# Shaping a nanobody's interface with a bacterial DUF86 protein

The target is a bacterial DUF86 domain-containing protein: MSKNYTKQDSIILNLQRACEACIDLAMHIVAEQKFGLPQHSRDAFSLLEEHGVISSAVSKKMKAMVGFRNIAVHDYQQLNLGILQAIVEHHLDDFKQFTKAILDYAKKNS

The starting nanobody, numbered sequentially along its chain, is: QVQLQESGGGLVQAGGSLRLSCAASGSSIEDSVAGWYRQAPGKQREFVAISIFDSTPYAGSVKGRFTISRDNAKNTVYLQMNSLEPEDTAVYYCNVQDDQQSYWGQGTQVTVSA

The predicted pose of the binder on its target:
């Protein structure tokens, strides 16, 4: 069965991939630094926050990002338009803030 | 697991107001995406309002009349509905999304009479 992709669908896929990359990176750092044993992806962000890798503000926003990924994976069409609009208009910088915090941490601890 | 319980629905005259509540138990919803959806008889479930990060997007048909809010201390999401119209008549569902699952309440009926 072929899919019809729109510009909106491409943006959703890219945002989903960005969220997954941030989750994977958080899990990697937690494991590499032995900060603990996260049971869920949001636990990894909490562990990073507790160890000073990311701020409380960044941690909260990344945890909410996990909710977005779940929507993008499971409830992808009509029900996601408001969420997509909010992220595109207001929250693209959240990915940059997280990435910067990780890069700064890695540079200090290399 | 998260369990959601809606309340606050009922019968109201056009122009009136209702406040819906969605109390969550099991886990904190502070860092989750929370929202309200509605389904009128014979229609598809539609988006009403969501709370994501510090943003609260609304469906065009309710913007300016409905307000979503949270009380994280009570683990509760609210929908204040003002200037209600007969077209707002529907079952209203609370939804919470985390990294593993989508959780839905059983719904609360809102009926707006002329």
């Amino acid at each position: 069965m072929s899919k019809n992709y729109t510009k909106q669908d491409s943006i959703i896929l890219n945002l989903q991939r960005a969220c997954e990359a941030c989750i994977d990176l958080a899990m990697h750092i937690v494991a590499e630094q032995k900060f603990g044993l996260p049971q869920h992806s949001r636990d990894a962000f909490s562990l990073l926050e507790e160890h000073g890798v990311i701020s409380s503000a960044v941690s909260k926003k990344m945890k909410a990002m996990v909710g977005f990924r779940n929507i993008a994976v499971h409830d992808y069409q009509q029900l996601n338009l408001g969420i997509l609009q909010a992220i595109v208009e207001h929250h693209l910088d959240d990915f940059k803030q997280f990435t910067k915090a990780i890069l700064d941490y890695a540079k200090k601890n290399s | 697991q998260v369990q959601l319980q809606e309340s606050g629905g009922g019968l109201v005259q056009a122009g009136g107001s209702l406040r819906l509540s969605c109390a969550a138990s099991g886990s904190s919803i502070e860092d989750s995406v929370a929202g309200w959806y509605r389904q009128a008889p014979g229609k598809q479930r539609e988006f009403v309002a969501i709370s994501i990060f510090d943003s609260t997007p609304y469906a065009g048909s309710v913007k300016g009349r409905f307000t979503i809010s949270r009380d994280n201390a009570k683990n509760t999401v609210y929908l204040q509905m003002n200037s209600l119209e007969p077209e707002d008549t529907a079952v209203y569902y609370c939804n919470v999304q985390d990294d593993q699952q989508s959780y839905w309440g059983q719904g609360t009926q809102v009926t707006v009479s002329a």

All structures and outcomes here are computer predictions, and none has been measured in an experiment.

## The binder's loops around position 57

The first mutant combines Pro57Leu in CDR2 with Gln97Tyr in CDR3, and it underperforms the starting design in silico. Neither molecule can be placed reliably on the target, so contacts offer no explanation.

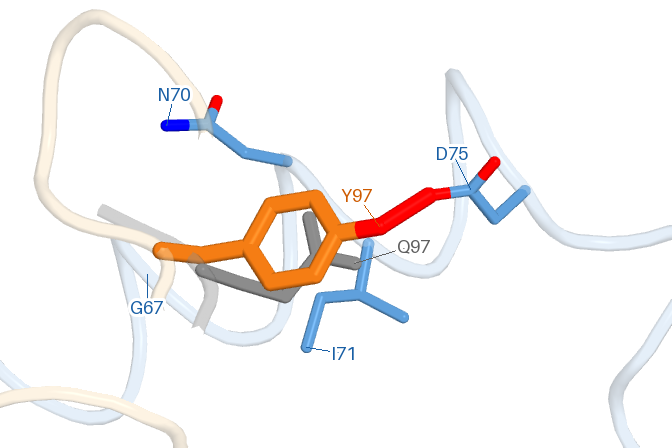
Gln97Tyr is shown with target Gly67, Asn70, Ile71 and Asp75, the old side chain in gray, the new in orange and the target residues in blue. In every panel, a dashed line is a polar contact in that particular model; the text counts only contacts that most of the models share.

Ile50Val, Asp54Gly and Pro57Tyr, all in CDR2, together also underperform. The placement remains uncertain, and the starting sequence stays as the working design.

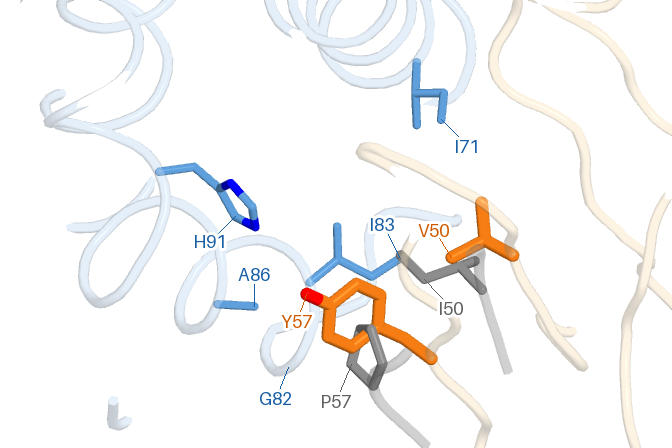
Pro57Tyr and Ile50Val appear with target Ile71, Ile83, Ala86 and His91.

With Glu30Asp in CDR1, Pro57Glu in CDR2 and Asn95Phe in CDR3, the nanobody far outperforms the start in silico. A definite binding mode emerges. Binder Asp30 forms a salt bridge with target Lys60, Glu57 lies against target Ile83 and Ile87, and Phe95 meets target Ile71. An aromatic ring plausibly suits that isoleucine better than a polar amide, while glutamate can offer its methylene groups to a nonpolar surface. All three substitutions enter the working design.

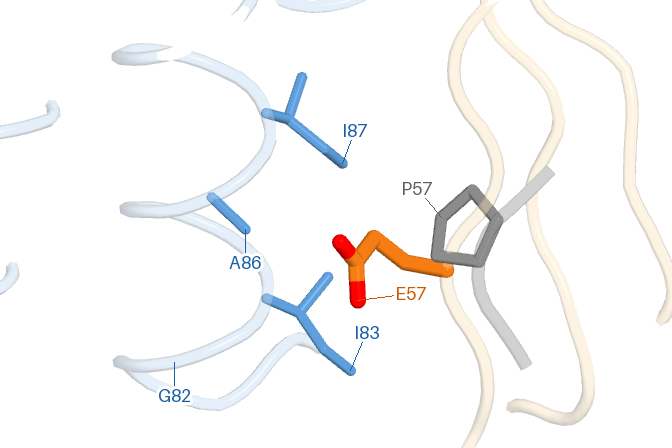
Pro57Glu is drawn beside target Ile83, Ala86 and Ile87.

## Target Lys60 and the helical surface

Asp30Trp, Phe53Tyr and Asp54Thr underperform this new working design. Binder Trp30 still touches target Lys60 but cannot pair with its charge, and Thr54 loses the hydrogen bond to target His90. Framework Tyr37 also gives up its bond to target Asp75. Tyr53 reaches target Lys60 as well as Lys61, apparently without making up for these polar losses.

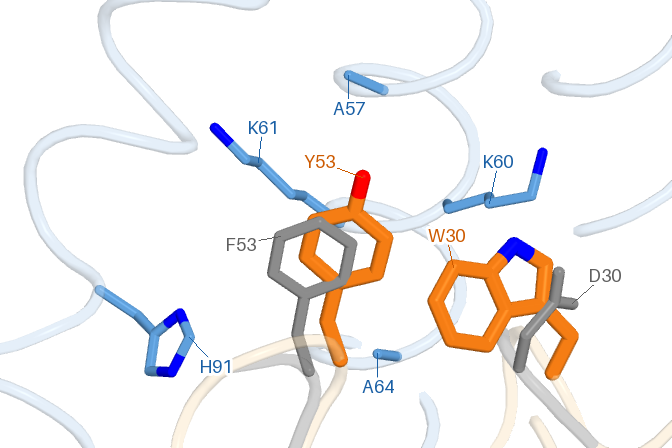
Phe53Tyr and Asp30Trp are shown near target Lys60, Lys61, Ala64 and His91.

The reversions Asp30Glu and Glu57Pro underperform by a wide margin. Binder Glu30 keeps the salt bridge to target Lys60 but not the packing, Pro57 touches target Ile83 but not Ile87, and the Tyr37 bond is lost. This mutant differs from the start only by Phe95, which therefore seems enough to define a binding mode, while Asp30, Glu57 or both add substantially.

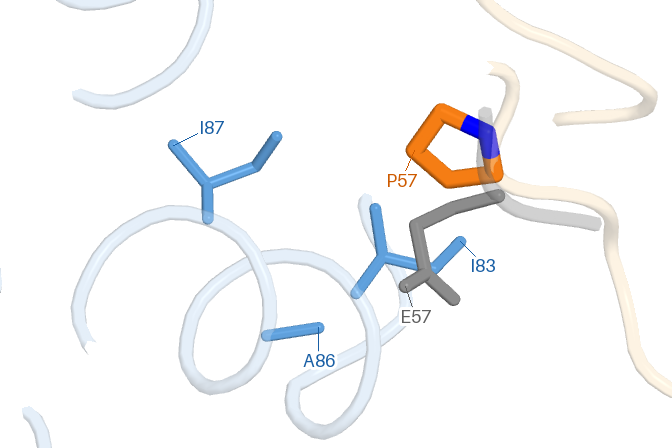
Glu57Pro appears with target Ile83, Ala86 and Ile87.

A mutant carrying Val33Phe, Ile50Tyr and Asp99Asn greatly underperforms and has no dependable placement. In the working design, Val33 sits against target Gly67, Phe68 and Ile71, Ile50 touches target Phe68, and Asp99 pairs with target Arg42. Crowding by the rings or loss of the charge could be responsible.

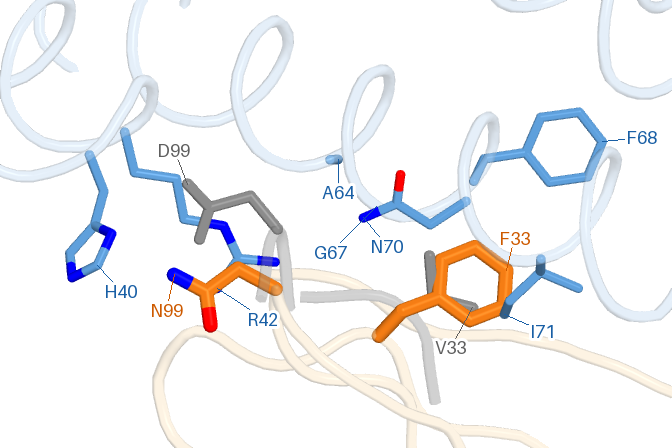
Asp99Asn and Val33Phe are drawn with target Arg42, Gly67, Phe68, Asn70 and Ile71.

Asp30Glu, Val33Leu and Asp54Gly likewise underperform heavily in silico, leaving the complex uncertain. Binder Leu33 may be too large for the spot over target Gly67, and Gly54 has no side chain to bond with target His90, though the effects cannot be separated.

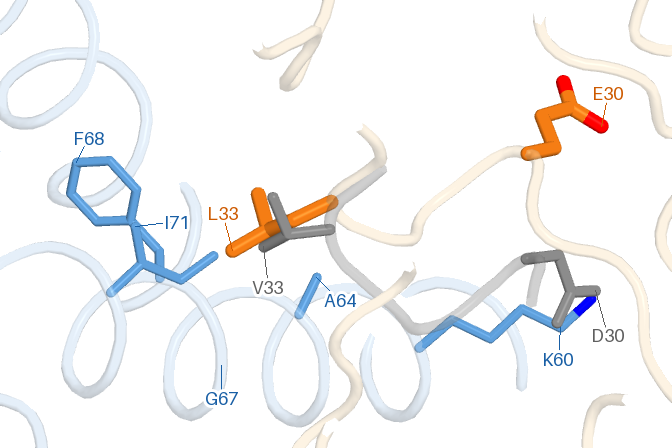
Val33Leu and Asp30Glu appear near target Lys60, Gly67, Phe68 and Ile71.

## Around target Ser41 and Phe68

Together, Ile52Met, Tyr58Leu and Asp99Tyr strongly underperform the working design. Binder Met52 spreads onto target Ala64, Met65 and His91, while position 58 only grazes target Ile83 either way. Tyr99 still touches target Arg42 but forfeits the salt bridge and the hydrogen bonds to Ser41 and the Arg42 backbone. Bonds to target Ala64, His90 and His40 vanish elsewhere. Extra nonpolar contact seems a poor exchange for this polar network.

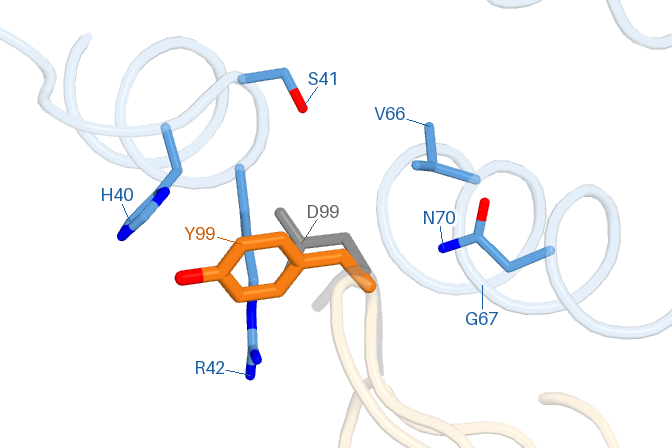
Asp99Tyr is shown among target Ser41, Arg42, Val66 and Asn70.

Pairing Ile52Val with Asp99Glu yields a mutant that outperforms in silico. Binder Val52 retains target Phe68 and Ile87, adds Ala64, and bonds through its own backbone to His91. Glu99 gives up the salt bridge to target Arg42 but now hydrogen-bonds to the backbone of both Ser41 and Arg42, keeping the bond to the Ser41 side chain. Its extra length may seat the carboxylate better against backbone amides. Both substitutions are carried forward, their separate contributions unknown.

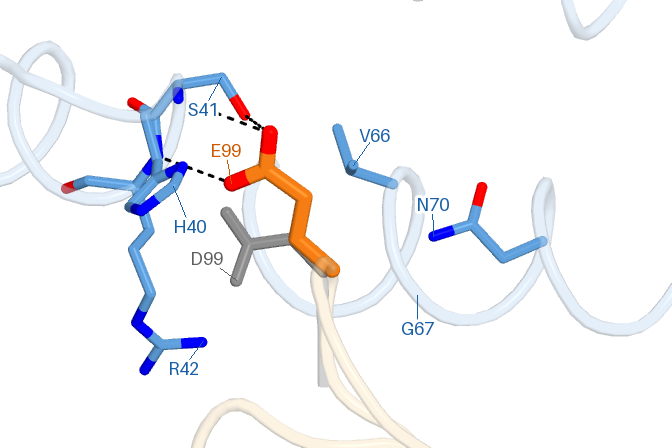
Asp99Glu is drawn with target His40, Ser41, Arg42, Val66 and Asn70.

Val52Ile with Gln97Asn underperforms the updated design by a large margin. Both binder positions keep their packing partners, but the backbone bond to target His91 disappears, Ser55 leaves target His90, and Glu99 loses part of its hold on target Ser41. Conservative substitutions can apparently disturb contacts some distance away.

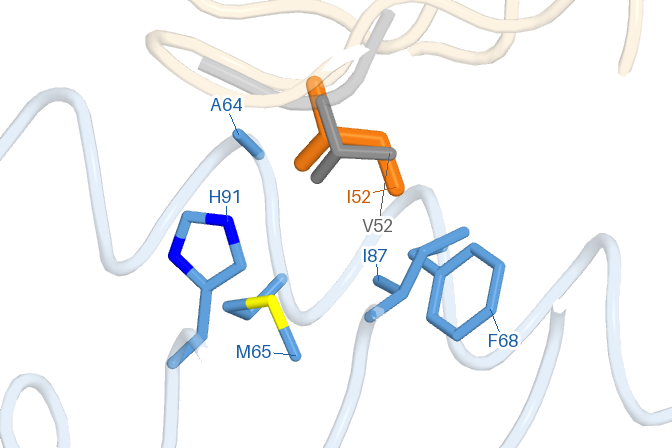
Val52Ile appears beside target Ala64, Phe68, Ile87 and His91.

Asp30Gln and Asp98Ser severely underperform, and no reliable complex is predicted. Binder Asp30 pairs with target Lys60 in the working design, whereas Asp98 merely brushes target Arg42, Gly67 and Asn70. Removing both acids may reduce the expected attraction to this basic region.

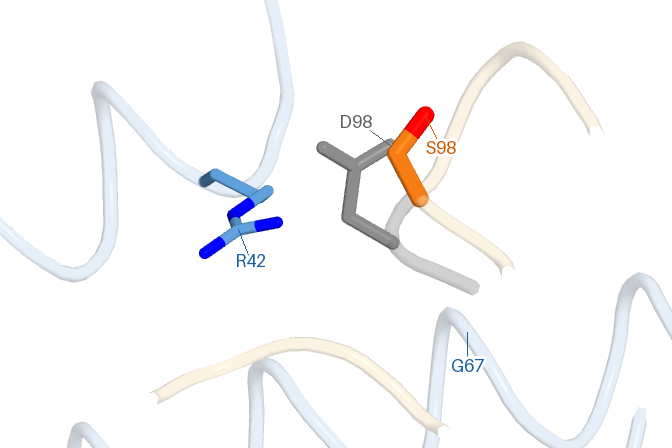
Asp98Ser is shown with target Arg42 and Gly67.

The combination of Val52Trp, Phe53Trp and Gln97Ser far underperforms in silico. Binder Trp52 adds packing against target Met65 and His91, and Ser97 bonds to the backbone of target Gly67. However, Asp30 stops packing against target Lys60, Asp31 loses its backbone bond to target Ala64, and Asp54 loses target His90. The bulky rings may push neighboring residues out of position.

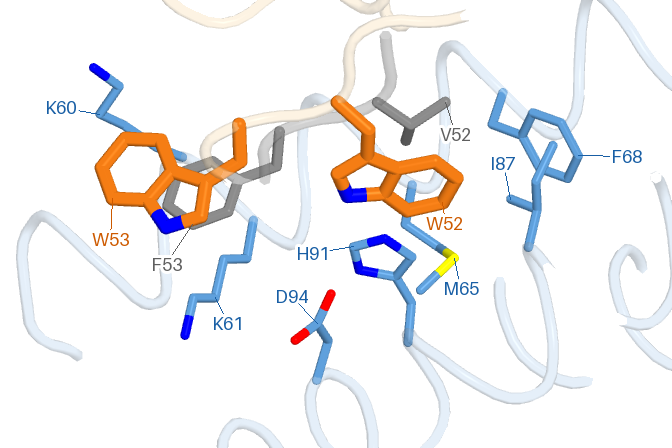
Val52Trp and Phe53Trp are drawn among target Lys60, Lys61, Met65, Phe68 and His91.

With Asp30Glu, Val33Thr and Val52Ile, the nanobody again underperforms greatly, and its position becomes uncertain. Threonine is about valine's size but would bring a hydroxyl toward target Phe68 and Ile71. That mismatch is only one possible cause, since the other substitutions also occur in earlier underperforming mutants.

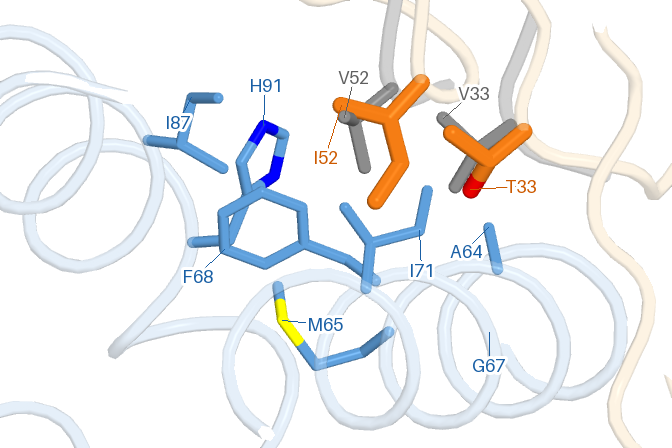
Val52Ile and Val33Thr appear with target Gly67, Phe68, Ile71, Ile87 and His91.

## Around target Lys63 and His91

Asp31Glu plus Ile50Asp underperforms dramatically, with no trustworthy placement. In the working design, Asp31 forms salt bridges with target Arg42 and Lys63, which a longer acid might strain. Asp50 would put a charge against target Phe68, where shedding its water is probably costly.

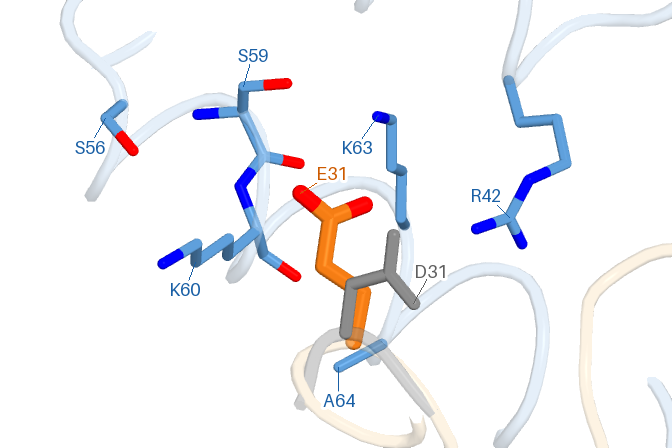
Asp31Glu, laid onto the earlier design's pose, is shown with target Arg42, Lys60, Lys63 and Ala64.

Asp54Tyr, Phe95Leu and Asp98Lys give a mutant that far underperforms the working design. Binder Tyr54 gains contacts with target Lys61, His91 and Asp94, but Leu95 scarcely reaches target Ile71, and Lys98 brings positive charge near target Arg42. Glu99 also loses its bonds to target Ser41, and Asp31 its bond to target Ala64. These costs presumably outweigh the gains.

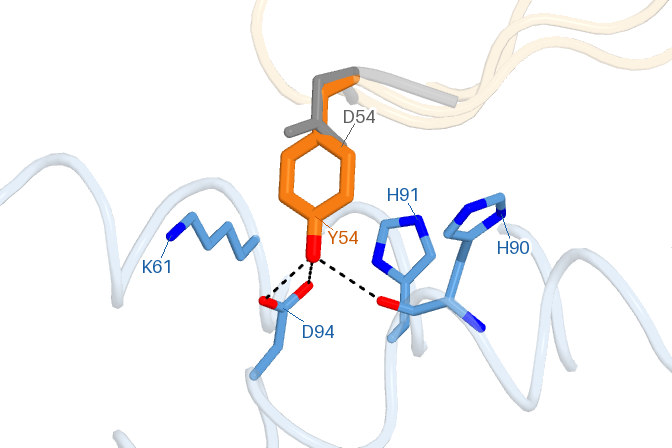
Asp54Tyr is drawn beside target Lys61, His90, His91 and Asp94.

Ser32Lys and Phe53Leu together outperform in silico. Binder Leu53 keeps the contacts with target Lys60 and Lys61 and adds Ala64, Met65 and His91, suggesting that a branched side chain nestles here better than a flat ring. Lys32 replaces a serine with no steady partner and sits near the like-charged target Arg42, so its contacts explain no benefit. The backbone bond from Val52 to target His91 is lost, and so appears dispensable. Both substitutions join the working design.

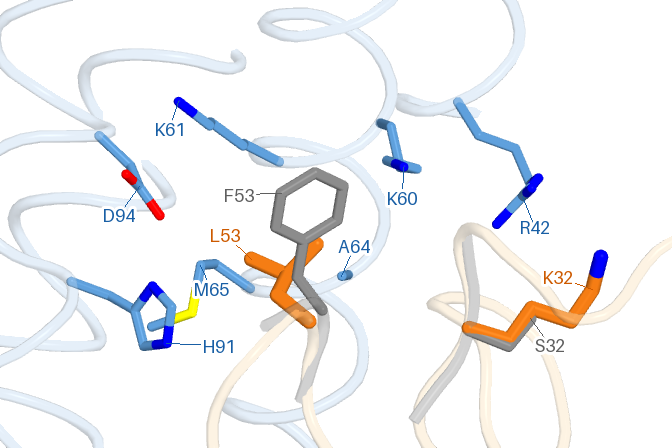
Phe53Leu and Ser32Lys appear with target Arg42, Lys60, Lys61, Ala64, Met65 and His91.

Against that design, Asp31Gly, Leu53Phe and Tyr58Phe underperform. Binder Gly31 preserves the backbone bond to target Ala64 but loses the salt bridges to Arg42 and Lys63. Phe53 no longer reaches target Ala64 or Met65, and position 58 stays peripheral. Either loss could account for the result.

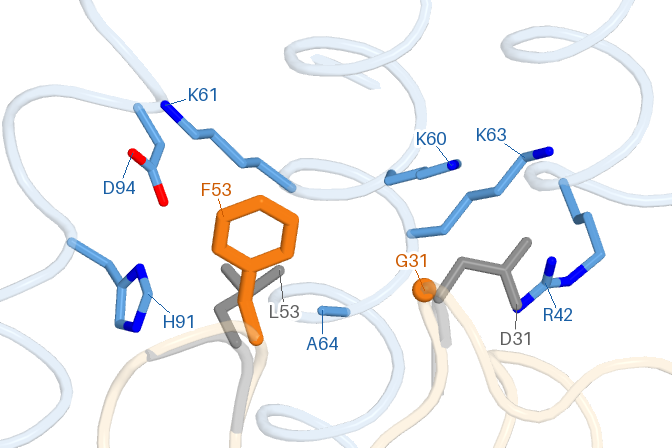
Leu53Phe and Asp31Gly are shown near target Arg42, Lys60, Lys61, Lys63 and Ala64.

## CDR2 and CDR3 contacts

Leu53Ser combined with Glu99Asn underperforms by a wide margin in silico. Binder Ser53 only skims the surface that leucine covers. Asn99 keeps the bonds to target Asn70 and the Ser41 side chain, but loses those to the target backbone and the packing against Val66. Both replacements may be too short, and asparagine also lacks the charge.

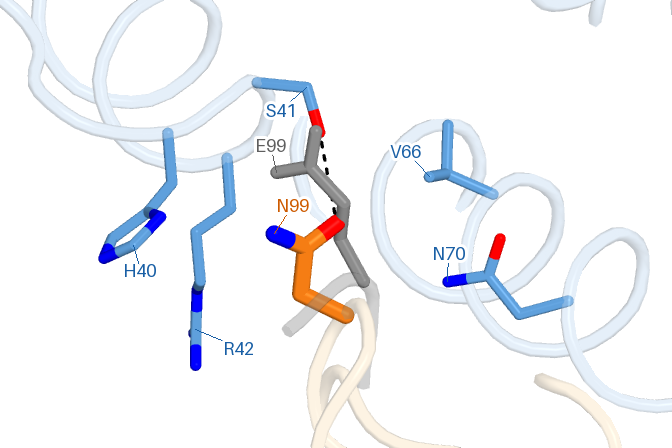
Glu99Asn is drawn with target Ser41, Arg42, Val66 and Asn70.

The mutant with Asp54Leu and Glu57Met also strongly underperforms. Binder Leu54 loses the hydrogen bond to target His90 and finds no lasting partner, while Met57 adds target Ala86 to Ile83 and Ile87. The added nonpolar contact apparently cannot replace what the acids provide.

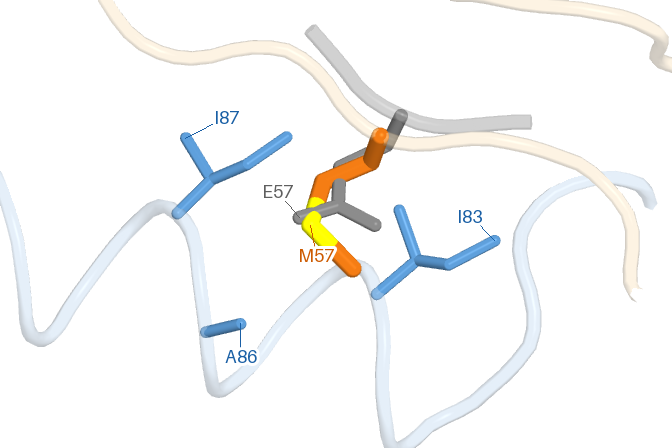
Glu57Met appears beside target Ile83, Ala86 and Ile87.

## The whole interface

The best design carries Glu30Asp, Ser32Lys, Ile52Val, Phe53Leu, Pro57Glu, Asn95Phe and Asp99Glu. It far outperforms the start in silico and has a confidently predicted interface.

Its sequence is: QVQLQESGGGLVQAGGSLRLSCAASGSSIDDKVAGWYRQAPGKQREFVAISVLDSTEYAGSVKGRFTISRDNAKNTVYLQMNSLEPEDTAVYYCFVQDEQQSYWGQGTQVTVSA

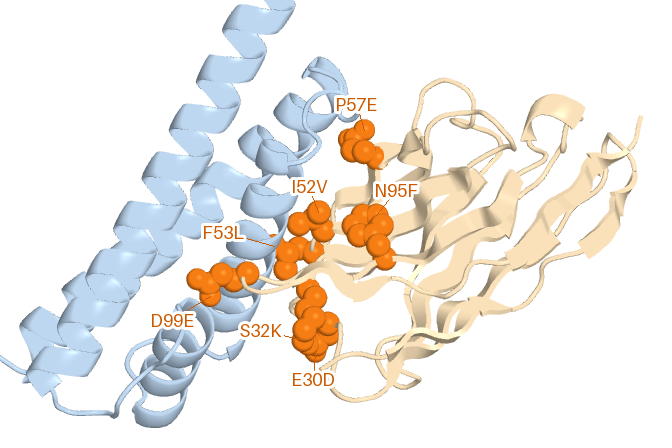
The final complex shows the target in pale blue and the binder in pale orange, with side chains that differ from the start as orange spheres.

The predictions favor a closely fitted nonpolar center. Compact aliphatic side chains at binder positions 33, 50 and 52 cover target Phe68 and its neighbors, Leu53 reaches target Ala64 and Met65, and Phe95 and Gln97 meet target Ile71. Glu57 lies along target Ile83 and Ile87, while framework Tyr37, Arg45 and Phe47 engage the target loop around Asp75 and Gln78.

Around this center, they favor well-placed acids: Asp31 between target Arg42 and Lys63, Asp54 at target His90, and Glu99 against target Ser41 and the Arg42 backbone. Aspartate is also retained at binder position 30, although its pairing with target Lys60 is not among the final contacts.

Mutants fare worse when they enlarge positions 33 or 52, bring polar groups against target Phe68, or remove these acids, even when new contacts appear. Because the substitutions come in groups, each of these preferences remains an inference.